Interviewer: The target is a 4'-phosphopantetheinyl transferase domain-containing protein from Hungatella hathewayi.

Target sequence: MIYLTAYAGEGQQLGQQNRRQREHILGRTLLNMGLQREYALFLSQLTVKTGRYGKPYLEERPEIQFNISHCDGLAACALHNRTVGLDVEVIRPFSERLVKKVLTEEELASLGGREMTPELFFRYWTLKESYLKARGTGLAASMREISFSWKADGNVESSSEEYVFYQKCLWGKYLIAVCTARDSDGDEEEKERTSDDIPGDF

Starting binder: MSKNKFYILERGEIYNNEEDFKLFLIQLVFNFGVEFYGKELSEEEIQERMKELGIEVTKEQAKKGIELYKEFMKKLQ

Backbone model:
Amino acid sequence: MIYLTAYAGEGQQLGQQNRRQREHILGRTLLNMGLQREYALFLSQLTVKTGRYGKPYLEERPEIQFNISHCDGLAACALHNRTVGLDVEVIRPFSERLVKKVLTEEELASLGGREMTPELFFRYWTLKESYLKARGTGLAASMREISFSWKADGNVESSSEEYVFYQKCLWGKYLIAVCTARDSDGDEEEKERTSDDIPGDF
Amino acid sequence: MSKNKFYILERGEIYNNEEDFKLFLIQLVFNFGVEFYGKELSEEEIQERMKELGIEVTKEQAKKGIELYKEFMKKLQ
Repeated sequence: MIYLTAYAGEGQQLGQQNRRQREHILGRTLLNMGLQREYALFLSQLTVKTGRYGKPYLEERPEIQFNISHCDGLAACALHNRTVGLDVEVIRPFSERLVKKVLTEEELASLGGREMTPELFFRYWTLKESYLKARGTGLAASMREISFSWKADGNVESSSEEYVFYQKCLWGKYLIAVCTARDSDGDEEEKERTSDDIPGDF
Repeated sequence: MSKNKFYILERGEIYNNEEDFKLFLIQLVFNFGVEFYGKELSEEEIQERMKELGIEVTKEQAKKGIELYKEFMKKLQ
């Protein structure tokens, strides 16, 4: 489940240290909220540790998977019973030099000579970041290890057999991407190739 | 309206629970105050910290959040 707080839009500007503190407190609050709602736990009962590559985990309950992400005006936390990665971004101007570092040759070819837009760039960026965060590897496997495309219904597809992806645009401004480990228990899979747990917007 | 500051996204559905979010945030800010300032924060200090984060709360909300935290901590004994 994804827990979100939006706090952008006031003309008030916080100092940089207060902004970092807000992001930290909001991220922990969303995690605490999810722990209470899904597991009847409080974060104060648990110890947050950092994995070898910087991914946070719960020492006493490592089976409760979570990931936290924030951007200007949005904080988010995902909780899941399998490996999860989460990335959120505000759609904004991007560096064209990053396009070839982020996109695969297949993804570049799919542009068909069109110019990259900020929205499309951050659609790729957030999906690839969610993948890297789910894997939790510090050997920065390239964002070019995985390719993404979108179906006509807006649902995202990837070249991965191990992970599934969800992406949503909120208020025309924020992109949210979630990467989860695919359910390996095919017996419980029910016969549904028909509907996803998290349908795409597009 | 743009006053909805907290959302849960589940299966493509968005809903908000602003009261629970404020109470959870107050509980965390109170615990954070004890951990980092070496003292329990007053209801007014909680309001000040919440305002610095850009979130307005009443004294009643701050009091309730602190009470819920303390009730929870008793159950851990």

Designer: Every structure and every effect on binding here is computed, not measured.

Interviewer: The first trial is Q27N, in the binder's first helix. Is it worth making?

Designer: Probably, yes. A gain in binding is predicted, so it is kept. Q27 only grazes target F42. With the binder in a shifted pose, N27 lies against target T29, N32 and M33 and hydrogen-bonds to N32 and Q36. The shorter amide seems well placed for these polar partners, though the shift changes other contacts too.

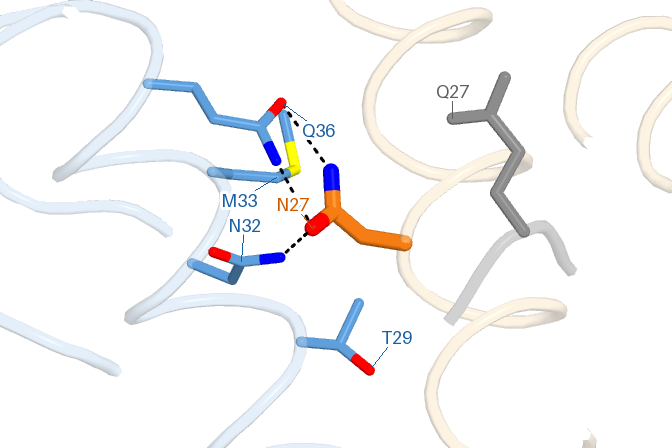
Q27N near target T29, N32, M33 and Q36, with the old binder laid onto the new pose, the old side chain gray, the new one orange and target residues blue. Throughout, dashed lines are the polar contacts of just the one model drawn; the text goes by what most predictions agree on, which may be fewer bonds.

Interviewer: Does K5T, just before the binder's first strand, make the association less stable?

Designer: No, it is predicted to become more stable, and K5T joins the best design so far. Lysine and threonine make the same backbone hydrogen bonds to target T5 and A6, so local contacts don't explain the gain. Threonine's preference for extended backbones may help. Elsewhere, binder F32 moves from target I25 to R28, T29 and N32.

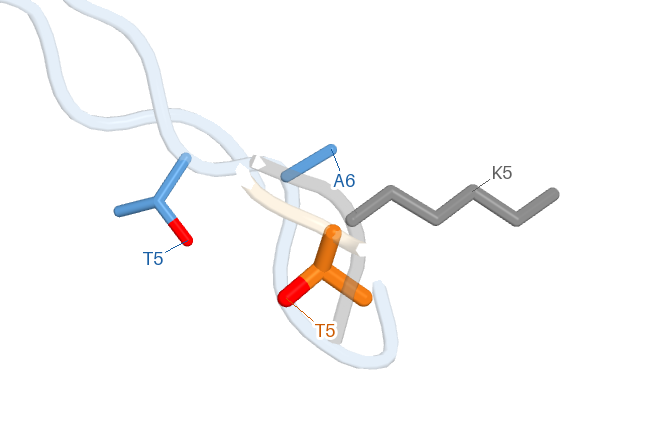
K5T beside target T5 and A6.

Interviewer: Is binding lost with I14F, on the binder's second strand?

Designer: Yes, predicted binding declines, so I14 stays. Isoleucine rests against target L170 and W171, whereas phenylalanine only brushes L4 and L170. Binder G12 also loses a backbone hydrogen bond to target K168. The rigid ring probably fits this hydrophobic patch less well than a compact, branched side chain.

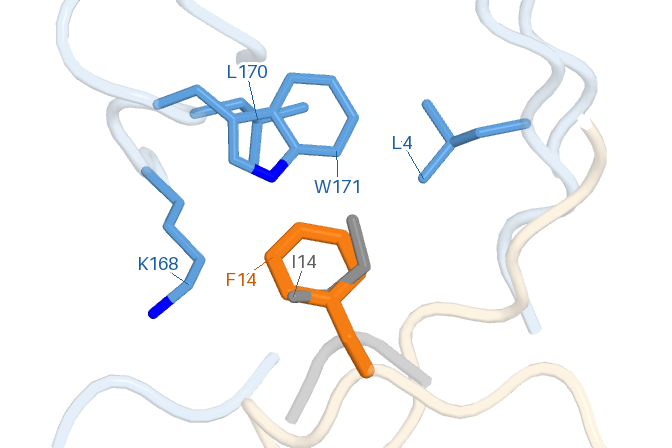
I14F with target L4, K168, L170 and W171.

Interviewer: Is a variant with both L9F and D20Q worse at binding than the best design so far?

Designer: Yes, it is predicted to be far worse, and both are dropped. On the first strand, position 9 keeps its backbone pairing with target I2 but trades contact with Y166 for L4. In the first helix, D20 has a salt bridge to target R37 that neutral glutamine cannot replace. Either the added bulk or the lost charge could be responsible.

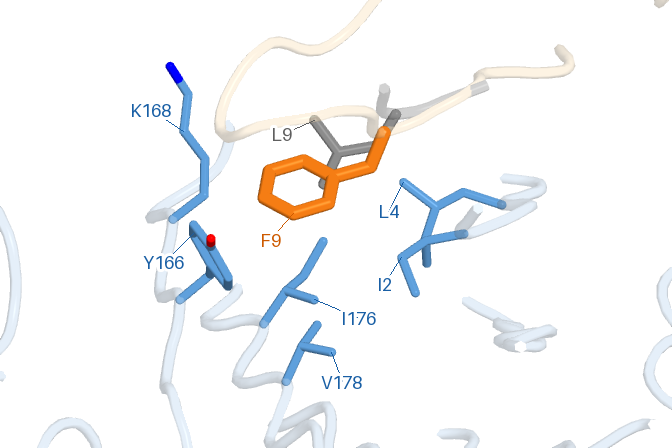
L9F among target I2, L4, Y166, K168, I176 and V178.

Interviewer: Would swapping in F32H improve our hit?

Designer: No, the prediction is a large setback. Binder F32, in the first helix, lies across R28, T29 and N32 of a target helix, while histidine makes only glancing contact with I25. A smaller, more polar ring presumably covers that surface poorly. Phenylalanine stays.

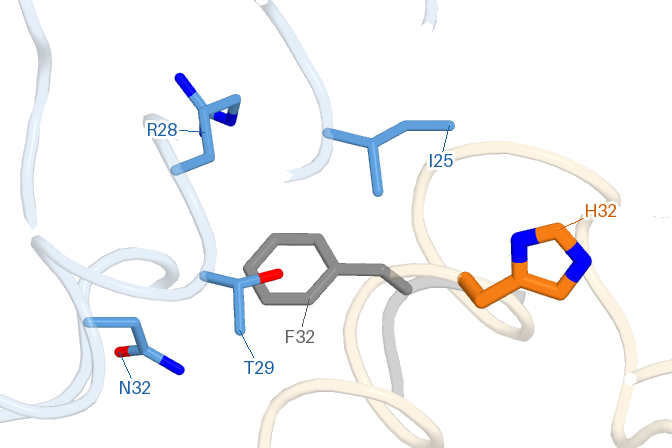
F32H with target I25, R28, T29 and N32.

Interviewer: What about F36M, in the loop after that helix? Is it worth it?

Designer: Probably not; binding is predicted to fall, so we keep F36. Its ring contacts target H24 and I25, whereas methionine reaches Q21 and I25. Binder F32 also loses its hold on target R28, T29 and N32. A flexible chain may support this end of the interface less well than a flat ring.

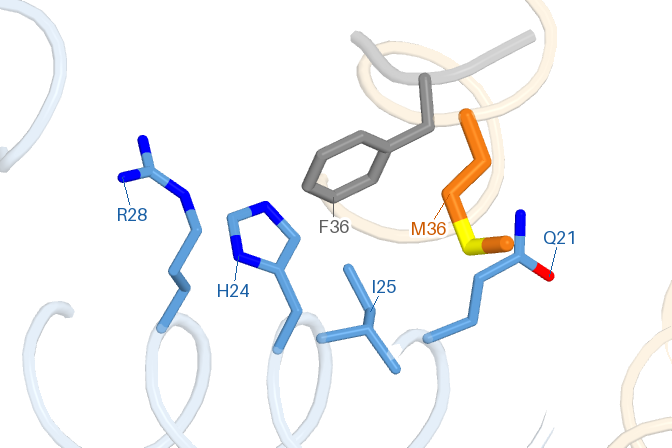
F36M near target Q21, H24, I25 and R28.

Interviewer: Do I8K and D20Y together make the association less stable?

Designer: Yes, much less stable in the prediction, and neither is kept. I8, on the first strand, sits against target Y3 and R37; lysine contacts M1 instead. Y20 reaches target M33 and F202 but gives up the R37 salt bridge, and the binder repositions. Removing an acid and adding a base near an arginine looks unfavorable, but the two effects can't be separated.

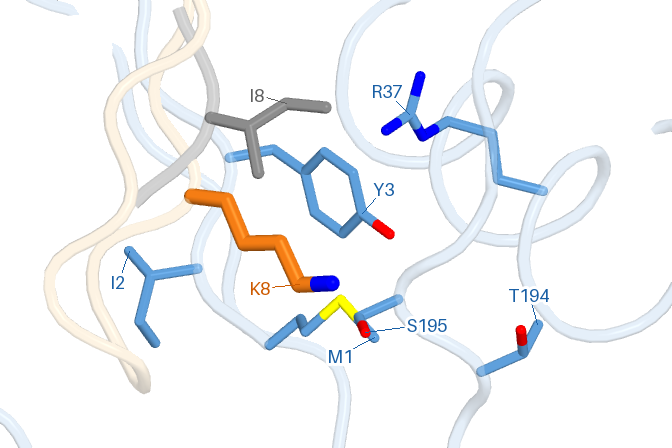
I8K with target M1, I2, Y3, R37, T194 and S195.

Interviewer: Is binding lost with F32Y?

Designer: Yes, predicted binding drops sharply, and F32 remains. Although it adds only a hydroxyl, tyrosine leaves target R28, T29 and N32 and finds no lasting partner. The pose changes, with binder L53 losing target N18 and binder I55 losing R22. Taken with histidine, this suggests the site prefers a wholly nonpolar ring.

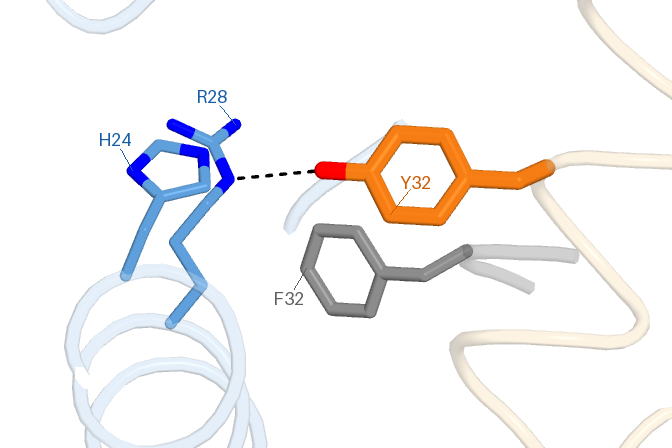
F32Y near target H24 and R28, with the old binder laid onto the new pose.

Interviewer: Is the variant combining Y7K and E35K a worse binder than the best design so far?

Designer: Yes, far worse by prediction, and it is set aside. Binder Y7, on the first strand, pairs its backbone with target L4 and leans on L4 and W171. Binder E35, in the first helix, forms a salt bridge with target R28. Lysines would remove an aromatic contact and reverse a charge, but the variant can't be placed reliably, so its contacts are unknown and neither mutation can be singled out.

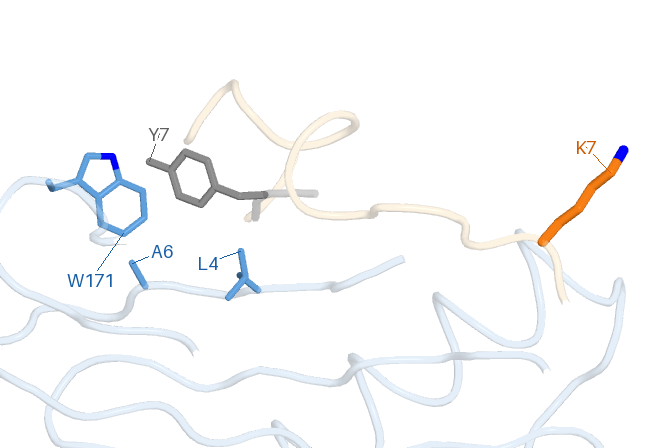
Y7K by target L4, A6 and W171, with the variant laid onto the earlier design's pose.

Interviewer: Would taking N31E and M50I together improve our hit?

Designer: Yes, an improvement is predicted, and both carry forward. N31, in the first helix, has no consistent partner, while E31 contacts target R28 and T29 and forms a salt bridge with R28. Position 50, in the second helix, has no persistent target contact with either residue. The new charge pair is a plausible cause, but it isn't isolated. Binder R11 also gains a salt bridge to target D201, and binder F32 returns to I25.

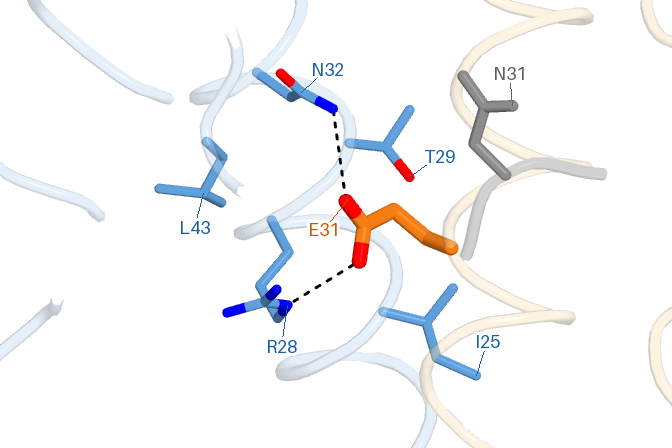
N31E with target I25, R28, T29, N32 and L43, the old binder laid onto the new pose.

Interviewer: Is F24L, in the binder's first helix, worth making?

Designer: Probably not; a large fall in binding is predicted, so F24 stays. Its ring spans T5 on a target strand and T29, L30 and M33 on a target helix. Leucine just skims T29 and M33. It is still hydrophobic, but apparently too small to fill the space between them.

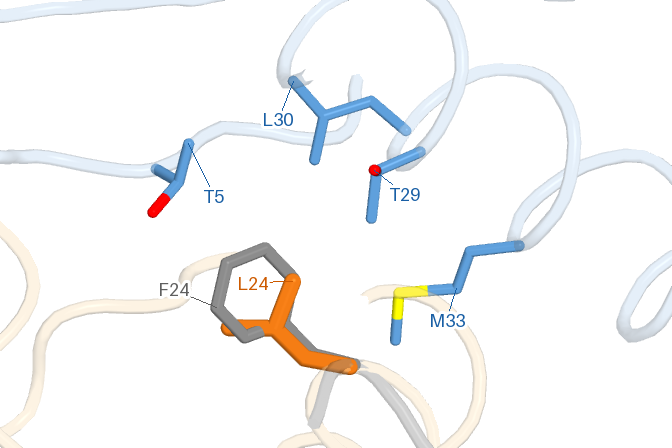
F24L among target T5, T29, L30 and M33.

Interviewer: Does E52G, in the second helix, make the association less stable?

Designer: Yes, the modelled association is less stable, and the mutation is dropped. Glutamate only brushes target L14 and N18, and glycine only Q12 and L14, so direct contacts explain little. Glycine may loosen the helix: nearby, binder R49 loses its hydrogen bond to target Q21, and binder L53 loses contact with N18.

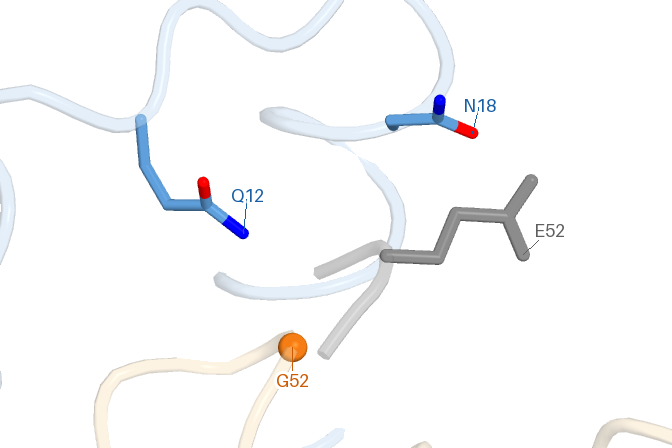
E52G near target Q12 and N18.

Interviewer: Is binding lost with Y7V plus L53S?

Designer: Yes, a steep decline is predicted, and neither goes forward. V7 retains the backbone pairing with target L4 and still touches L4 and W171. In the second helix, L53 covers target N18, Q21 and R22, while serine keeps only R22, including the backbone hydrogen bond. Both side chains shrink, so either could cost buried surface.

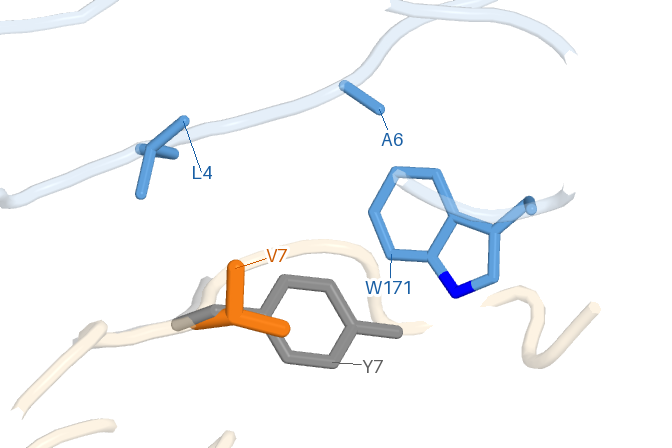
Y7V with target L4, A6 and W171.

Interviewer: Is E35K on its own worse than the best design so far?

Designer: No, it is predicted to be about equivalent, and E35 is retained. Here glutamate hydrogen-bonds to target Q21 and touches I25. Lysine instead lies against target R28, with no evident net penalty despite their like charges. That casts suspicion on Y7K in the earlier pair, although the binder now has E31 to partner R28, which may make position 35 more forgiving.

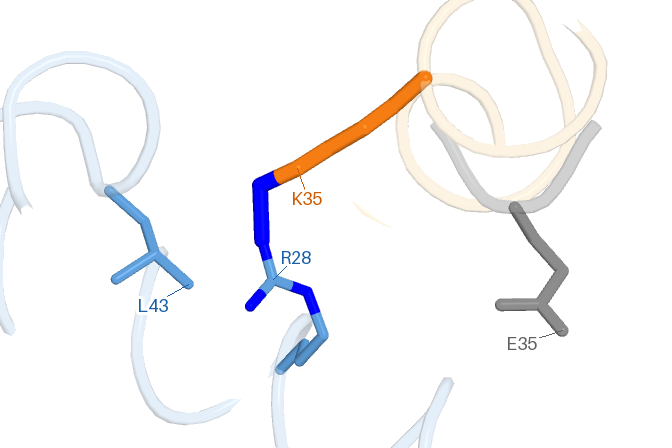
E35K near target R28 and L43, with the old binder laid onto the new pose.

Interviewer: Would switching to I8L with E31Y improve our hit?

Designer: No, it is a predicted setback, so both are left out. L8 keeps contact with target M1 and Y3 but loses R37. Y31 moves to target I25, giving up T29 and the R28 salt bridge. This fits the idea that an acid suits position 31, though the altered branching at position 8 could matter too.

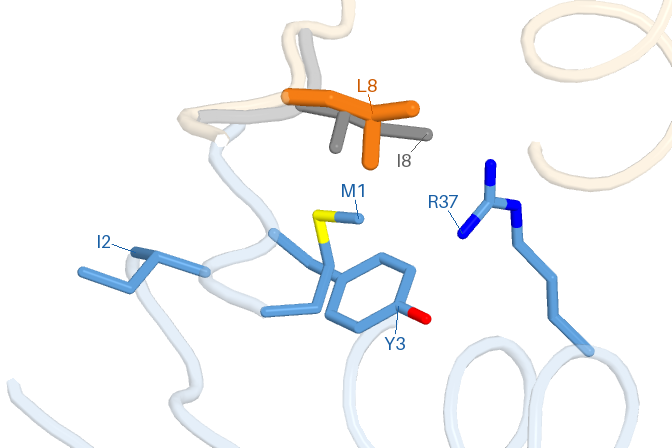
I8L with target M1, I2, Y3 and R37.

Interviewer: Is F6L, on the binder's first strand, worth it?

Designer: Probably, yes. Binding is predicted to improve, and this becomes the best design so far. F6 contacts target Y3, L30 and M33, while leucine keeps only M33, so the local contacts don't account for the gain. A smaller side chain may let its neighbors settle better; binder Y15 gains a hydrogen bond to target R37.

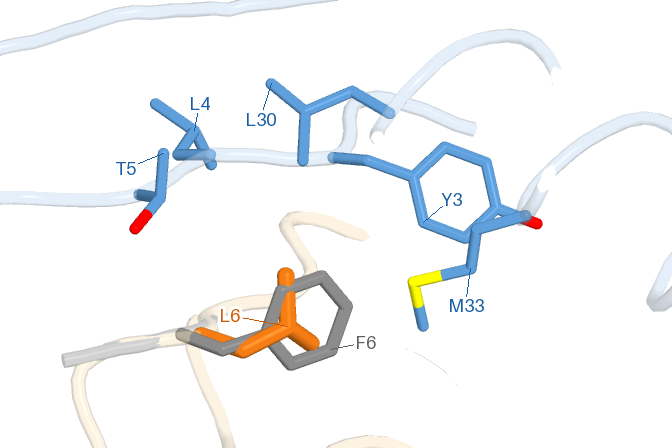
F6L among target Y3, L4, T5, L30 and M33.

Interviewer: Does Y7D make the association less stable?

Designer: Yes, far less stable in the model, so Y7 stays. Aspartate preserves the backbone pairing with target L4 but loses the side-chain contacts with L4 and W171. The binder shifts, and its T5 no longer pairs with target A6. A short, charged group seems poorly suited to this hydrophobic surface, and every variant replacing Y7 has fared much worse.

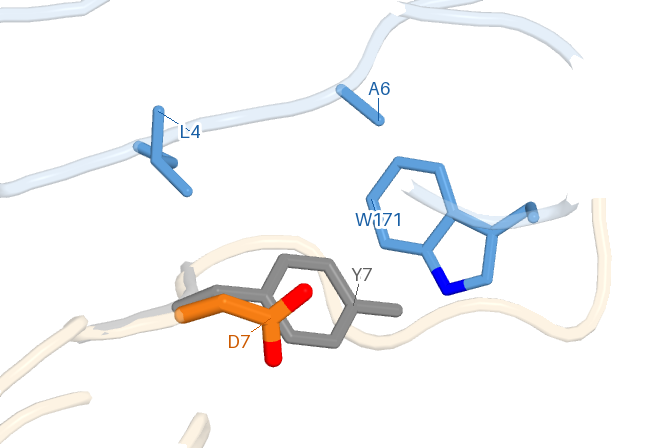
Y7D beside target L4, A6 and W171.

Interviewer: Is binding lost with F72L, in the binder's third helix?

Designer: No, it is expected to be preserved, though without a gain we keep F72. The ring touches F42 in a target loop, whereas leucine has no regular partner. That aromatic contact appears to contribute little.

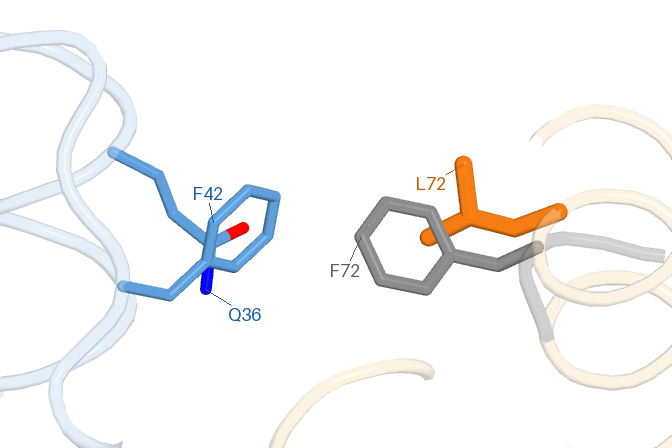
F72L near target Q36 and F42.

Interviewer: Which design comes out best overall?

Designer: The one carrying K5T, F6L, Q27N, N31E and M50I. It is predicted to bind far better than the start, with a confidently modelled interface.

Final binder: MSKNTLYILERGEIYNNEEDFKLFLINLVFEFGVEFYGKELSEEEIQERIKELGIEVTKEQAKKGIELYKEFMKKLQ

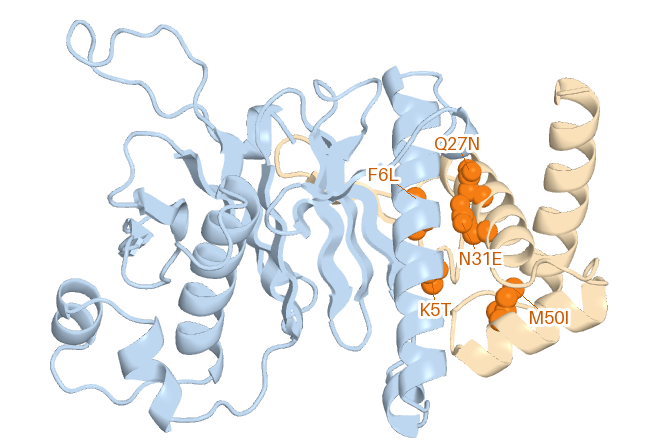
The whole final complex, with the target pale blue, the binder pale orange and side chains that differ from the start as orange spheres.

Interviewer: What does this target want from a binder?

Designer: The predictions favor a strand whose backbone, at binder positions 5, 7 and 9, pairs with the target's strand from I2 to A6. Along it they favor threonine at 5, leucine over phenylalanine at 6, and tyrosine at 7 against target L4 and W171, with isoleucine at 14 beside L170 and W171.

Against the target's helix, they favor phenylalanine at binder positions 24, 32 and 36, and asparagine at 27 to hydrogen-bond with target N32 and Q36. Acids at binder 20 and 31, facing target R37 and R28, also look useful, as do binder I8, L9 and L53, though that evidence comes from paired mutations. Binder positions 35 and 72 tolerate the substitutions tried singly.

The predictions argue against charge at binder position 7, a polar ring at 32, a smaller side chain at 24, an aromatic ring at 14 and glycine at 52.